User: The target is a bacterial type II toxin-antitoxin system toxin of the RelE/ParE family.

Target sequence: MAAGEVKRHEGRQAATEVTEVIAQTSMTRIVVTRNALADIERLVDFLAPALAVESSRTAGLIANGLEILATHPAVGRPVQKNLRELVISRGATGYVALYRFDANADIAVILALRHQREAGYSPH

Starting minibinder: QNLPPGIPSFDAAMAAVNKMKIDKAKELIAMLKSKKSGKKTRRDLKQTKALLRKFQRKFAMYDRLANA

Reply: All the structures and changes in binding discussed here come from prediction, not measurement.

User: What happens to binding of the target when the binder carries Asn2Leu and Leu3Ile?

Reply: Binding probably stays level. Both substitutions lie in the binder's N-terminal loop. Position 2 trades a glancing contact with the target's Arg29 for one with Ile107. Leu3 only brushes the target's Val31, whereas Ile3 packs against it and Arg29. Added packing on a presumably mobile tail seems worth little, and the starting design remains the baseline.

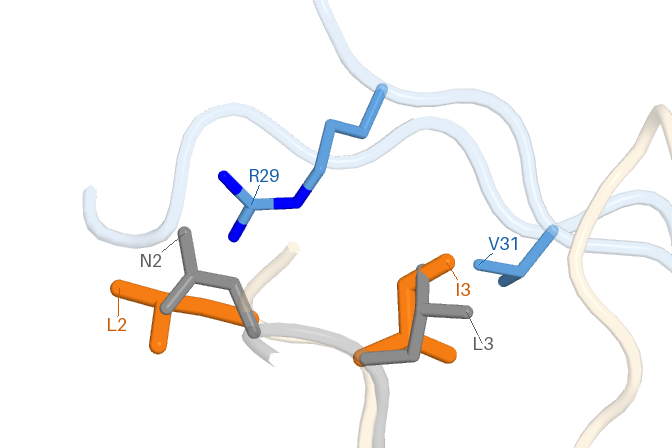
Asn2Leu and Leu3Ile near the target's Arg29 and Val31, with old side chains gray, new ones orange and target residues blue. In every panel, a dashed line is a polar contact in that particular model; some don't hold up in repeat predictions, and the text doesn't count them.

User: How does Val17Ala alter the way the binder recognises the target?

Reply: Predicted recognition worsens sharply. Val17, in the binder's first helix, rests against the target's Ile40, and with alanine there is no reliable bound structure. Removing two methyl groups plausibly leaves a gap where these hydrophobic side chains meet. Valine stays.

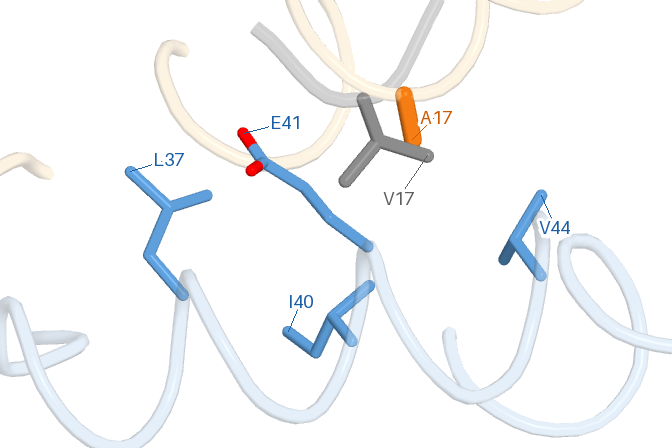
Val17Ala beside the target's Leu37, Ile40, Glu41 and Val44.

User: Tell me whether Phe55Ile affects how the binder binds the target.

Reply: It seems to: predicted binding weakens greatly. Phe55 reaches from the binder's second helix to the target's Phe46 and Ser56, while the isoleucine variant cannot be docked with confidence. Isoleucine is hydrophobic too, but probably lacks the reach and flat face of the ring.

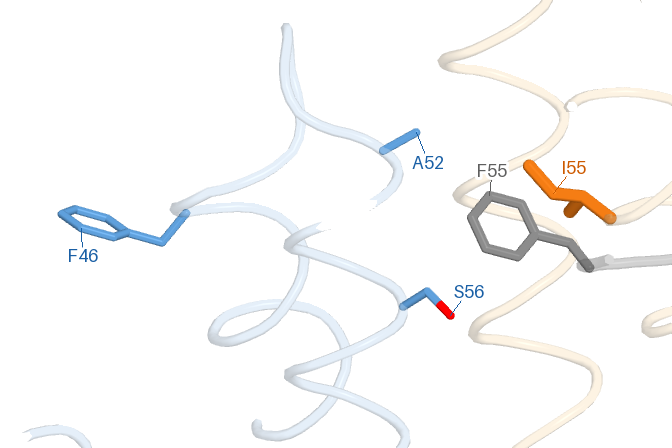
Phe55Ile with the target's Phe46, Ala52 and Ser56.

User: What happens to binding when the binder carries Leu28Phe?

Reply: Binding probably deteriorates badly. Leu28, in the binder's first helix, packs against the target's Ala48 and Pro49, where a loop runs into a helix. Phenylalanine leaves the binder's placement uncertain. A rigid ring may be awkward to fit in this version of the binder, though no dependable contacts show it.

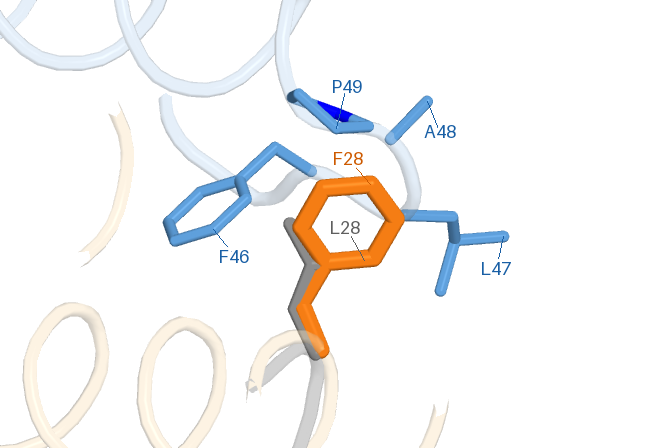
Leu28Phe, laid onto the earlier design's pose, by the target's Phe46, Leu47, Ala48 and Pro49.

User: How does the binder's Phe10Val alter recognition?

Reply: Recognition is predicted to be much worse. Phe10, early in the first helix, packs against the target's Ile30, Ala63, Leu66 and Glu67. Valine touches the same residues, but the backbone hydrogen bond from this position to Ile30 disappears.

The binder's strand also rearranges. Its Ile7 leaves the target's Val31 for Val32 and Leu37, taking over the backbone bond to Val32 from the binder's Pro8. Farther away, the binder's Lys54 loses its hydrogen bond to the target's Ser56. I infer that the large ring fills this site and helps keep the strand aligned.

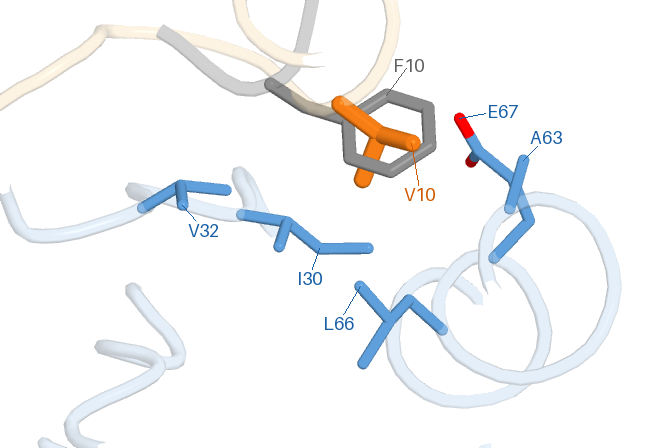
Phe10Val among the target's Ile30, Val32, Ala63, Leu66 and Glu67.

User: Tell me whether Val17Ala together with Leu51Pro affects how the binder binds.

Reply: The pair seems to: predicted binding is far weaker. The binder's Val17 normally meets the target's Ile40, and its Leu51 lies on the target's Ala52 and Val53, but the variant has no trustworthy docked arrangement. Proline could disrupt the binder's second helix. However, Val17Ala is already very damaging alone, so this trial cannot establish what proline costs.

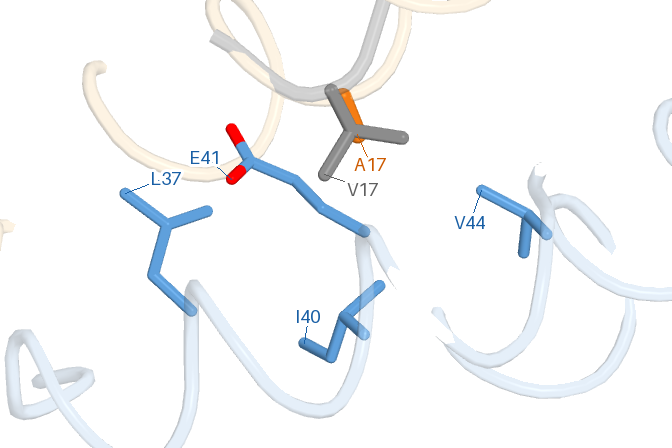
Val17Ala, laid onto the earlier design's pose, near the target's Leu37, Ile40, Glu41 and Val44.

User: What happens to binding when the binder carries Asp44Glu?

Reply: Binding probably deteriorates a great deal. Asp44, in the binder's second helix, packs against the target's Pro49, and so does glutamate, with the same charge and one more methylene. The contacts do not explain the loss.

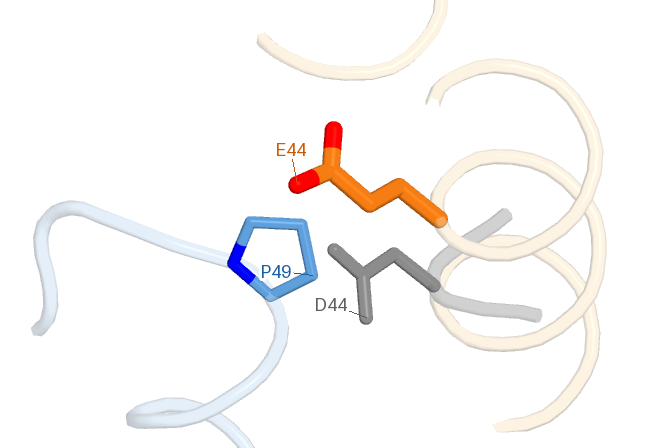
Asp44Glu next to the target's Pro49.

User: How does the binder's Phe55Leu alter recognition?

Reply: Predicted recognition worsens markedly. Where phenylalanine meets the target's Phe46 and Ser56, leucine makes no lasting contact. The binder's Leu51 also loses the target's Val53, and its Lys54 loses the bond to Ser56. The binder's Lys21 gains packing and a hydrogen bond to the backbone of the target's Ser55, apparently without compensating. As with isoleucine, a greasy side chain seems no replacement for the ring.

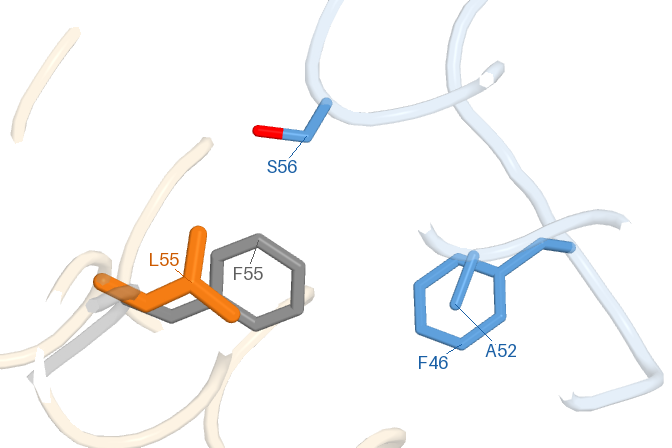
Phe55Leu with the target's Phe46, Ala52 and Ser56.

User: Tell me whether the binder's Tyr62Phe affects binding.

Reply: It seems to: predicted binding drops steeply. Tyr62, late in the second helix, only grazes the target's Ala63 and Glu67, and phenylalanine keeps no stable contact. The missing hydroxyl may suit this partly polar edge, but such light contacts hardly account for the size of the effect.

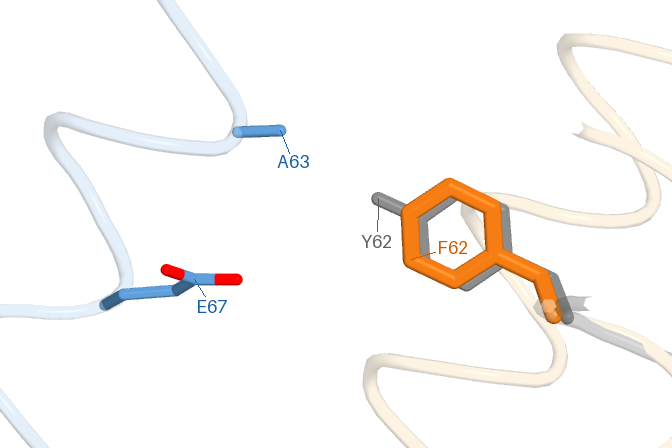
Tyr62Phe near the target's Ala63 and Glu67.

User: What happens to binding when the binder carries Gly6Asp and Asp44Leu?

Reply: Binding probably deteriorates severely. Gly6, in the loop before the binder's strand, lightly touches the target's Arg34, and Asp44 sits against the target's Pro49. With both replaced, no convincing complex emerges. Losing glycine's flexibility or aspartate's short polar side chain could matter, but this trial cannot separate them.

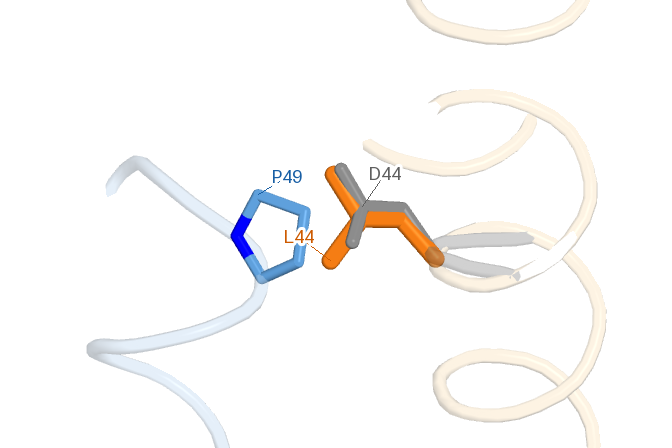
Asp44Leu, laid onto the earlier design's pose, beside the target's Pro49.

User: How does the binder's Asp44Gly alter recognition?

Reply: Recognition is expected to be far worse. Glycine removes the side chain that meets the target's Pro49, and the binding arrangement becomes uncertain. Glycine can loosen a helix, but glutamate also fares poorly here, so aspartate's particular length and polarity may be what counts.

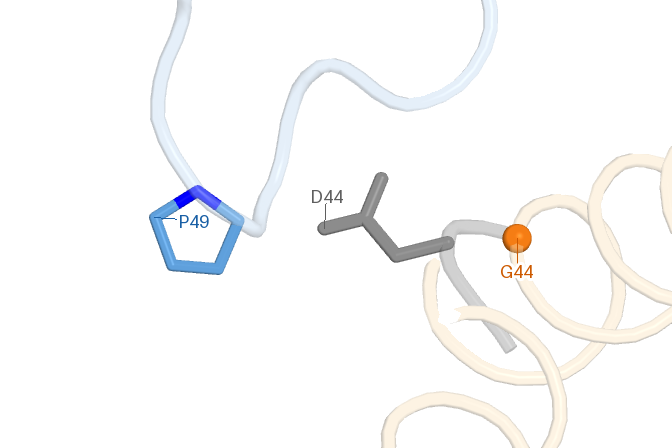
Asp44Gly next to the target's Pro49.

User: Tell me whether the binder's Leu28Tyr affects binding.

Reply: It seems to: predicted binding weakens greatly. Leucine's packing on the target's Ala48 and Pro49 gives way to a complex too uncertain to interpret. This echoes phenylalanine and suggests that the starting design does not readily accommodate a ring here. That design is still the baseline.

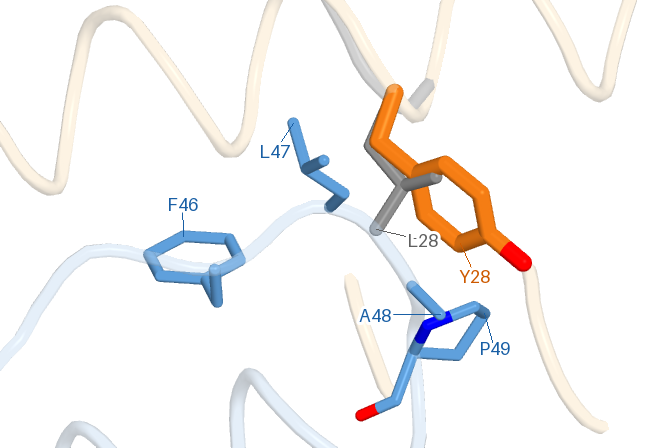
Leu28Tyr, laid onto the earlier design's pose, by the target's Phe46, Leu47, Ala48 and Pro49.

User: What happens to binding when the binder carries Pro8Lys?

Reply: Binding probably improves. Pro8, in the binder's short strand, forms a backbone hydrogen bond with the target's Val32. Lysine keeps it and adds packing against the target's Leu37, while the binder's Gly6 gains a backbone bond to the target's Arg34. Releasing proline's constraint plausibly lets the chains pair over a longer stretch, and lysine's long hydrocarbon stem suits a leucine neighbour. Pro8Lys joins the baseline.

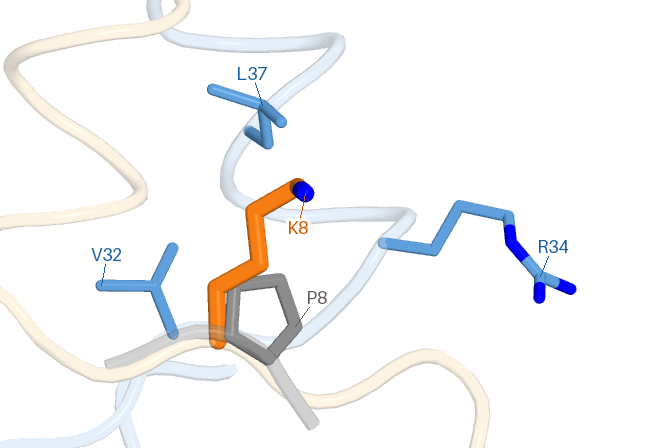
Pro8Lys alongside the target's Val32, Arg34 and Leu37.

User: How does the binder's Val17Glu alter recognition?

Reply: Predicted recognition falls far below the new baseline. Valine packs on the target's Ile40, whereas the glutamate variant finds no dependable placement. A carboxylate is a poor partner for isoleucine, and the target's acidic Glu41 is close by. Taken with alanine, this suggests that the site needs enough nonpolar bulk to fill it.

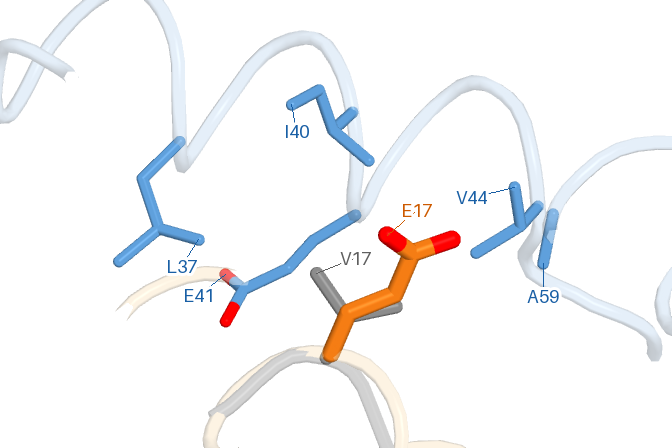
Val17Glu, laid onto the earlier design's pose, among the target's Leu37, Ile40, Glu41, Val44 and Ala59.

User: Tell me whether the binder's Phe55Lys affects binding.

Reply: It seems to: predicted binding is much weaker. A flexible, charged chain replaces the ring that lies against the target's Phe46 and Ser56, and no credible bound structure results. Lysine, leucine and isoleucine all lack a broad aromatic face, which is the likeliest shared explanation.

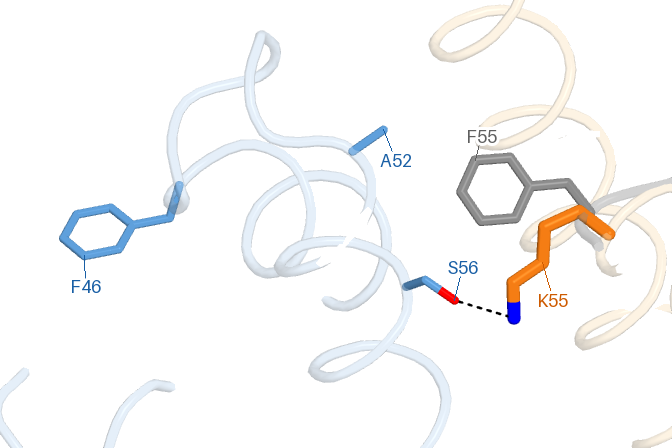
Phe55Lys with the target's Phe46, Ala52 and Ser56.

User: What happens to binding when the binder carries Lys21Arg and Leu28Phe?

Reply: Binding probably stays level. In the first helix, position 21 exchanges packing on the target's Phe46 for a hydrogen bond to Ser56. Leu28 touches the target's Phe46, Ala48 and Pro49 in this baseline, and phenylalanine adds Leu47. The binder's Met31 gains contact with the target's Pro49 as its Asp44 loses it, and the binder's Phe55 loses the target's Phe46.

Gains and losses may cancel. A ring at position 28 is therefore tolerable in some settings, but whether Arg21 or the earlier Pro8Lys permits it is unclear. Neither new substitution is kept.

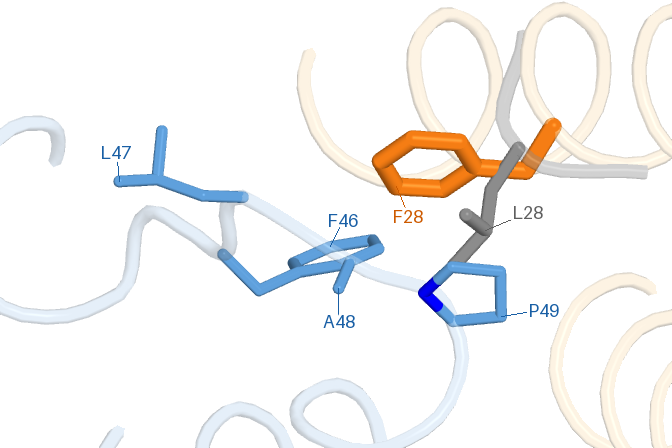
Leu28Phe by the target's Phe46, Leu47, Ala48 and Pro49.

User: How do the binder's Lys21Leu and Lys24Arg together alter recognition?

Reply: Recognition is predicted to improve. Both first-helix positions still pack on the target's Phe46, and Arg24 preserves lysine's salt bridge to the target's Asp45. The binder's Met20 gains contact with Asp45, while its Leu28 loses the target's Ala48. Leucine may be a better nonpolar partner for the ring, and arginine's broad charged group may suit the carboxylate, but neither can be credited alone. Both enter the baseline.

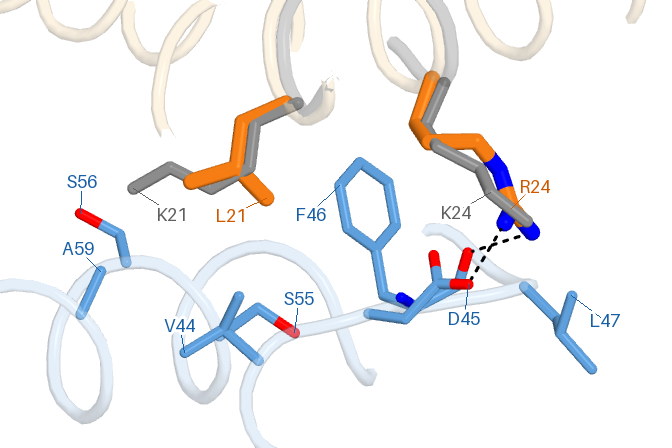
Lys21Leu and Lys24Arg near the target's Val44, Asp45, Phe46, Leu47 and Ser56.

User: Tell me whether the binder's Ala25Gly affects binding.

Reply: It doesn't appear to, in the predictions. Alanine and glycine alike only skim the target's Phe46 from the first helix, though the binder's Arg24 picks up packing against the target's Asp45. The methyl group seems to contribute little, and the baseline keeps alanine.

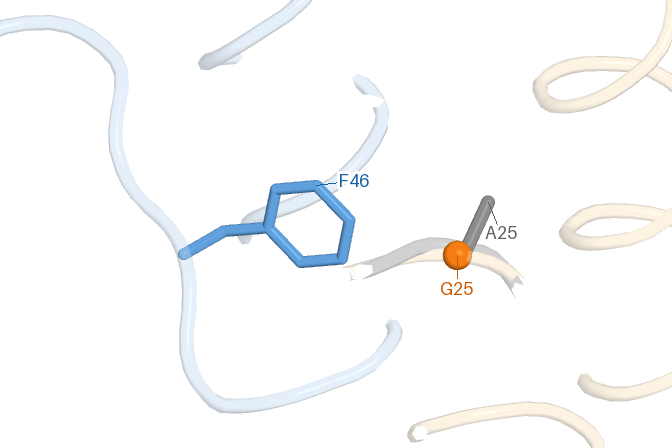
Ala25Gly beside the target's Phe46.

User: What happens to binding when the binder carries Gln47Glu?

Reply: Binding probably stays level. Glutamine and glutamate both pack against the target's Val53 from the second helix. Their similar shapes suggest that this contact relies on the stem more than the charge at its tip. The baseline keeps glutamine.

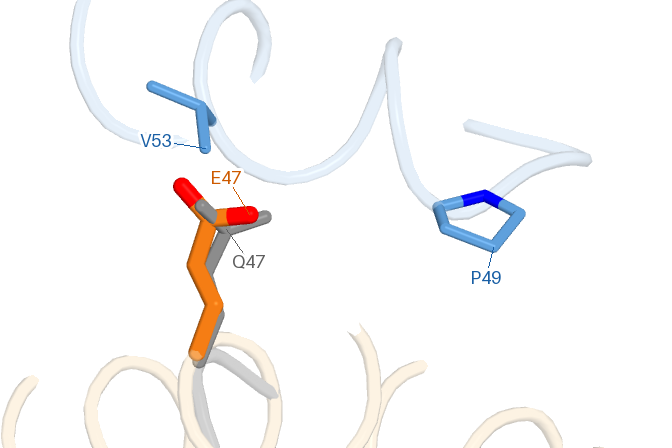
Gln47Glu near the target's Pro49 and Val53.

User: Which design is best overall, and what does this target want from a binder?

Reply: The best carries Pro8Lys, Lys21Leu and Lys24Arg, and is predicted to bind far better than the starting design, with a confidently modelled interface.

Its sequence is: QNLPPGIKSFDAAMAAVNKMLIDRAKELIAMLKSKKSGKKTRRDLKQTKALLRKFQRKFAMYDRLANA

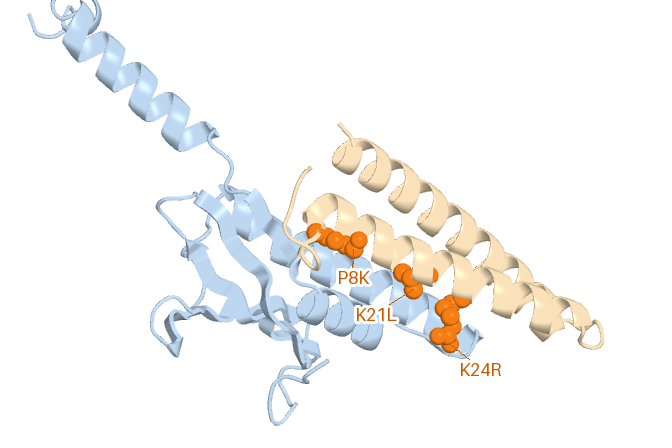
The whole final complex, with the target pale blue, the binder pale orange and side chains that differ from the start as orange spheres.

The predictions favor backbone pairing from the binder's Gly6, Lys8 and Phe10 to the target's Arg34, Val32 and Ile30, with lysine preferred to proline at position 8. They favor the binder's large Phe10 ring against the target's Ile30, Ala63 and Leu66, its nonpolar Val17 against Ile40, and its aromatic Phe55 by Ser56.

Around the target's Asp45 and Phe46, they favor a nonpolar leucine at binder position 21 combined with a positively charged arginine at 24. By the target's Pro49, the binder's Leu28 and Asp44 are the safest choices, and its Tyr62 is also worth keeping, although the reasons for those last two remain unclear.

The predictions argue against shrinking binder position 10, putting a small or charged residue at 17, or removing the ring at 55, and a ring at 28 is risky. Binder positions 2, 3, 25 and 47 tolerate the substitutions tried, with no clear predicted gain.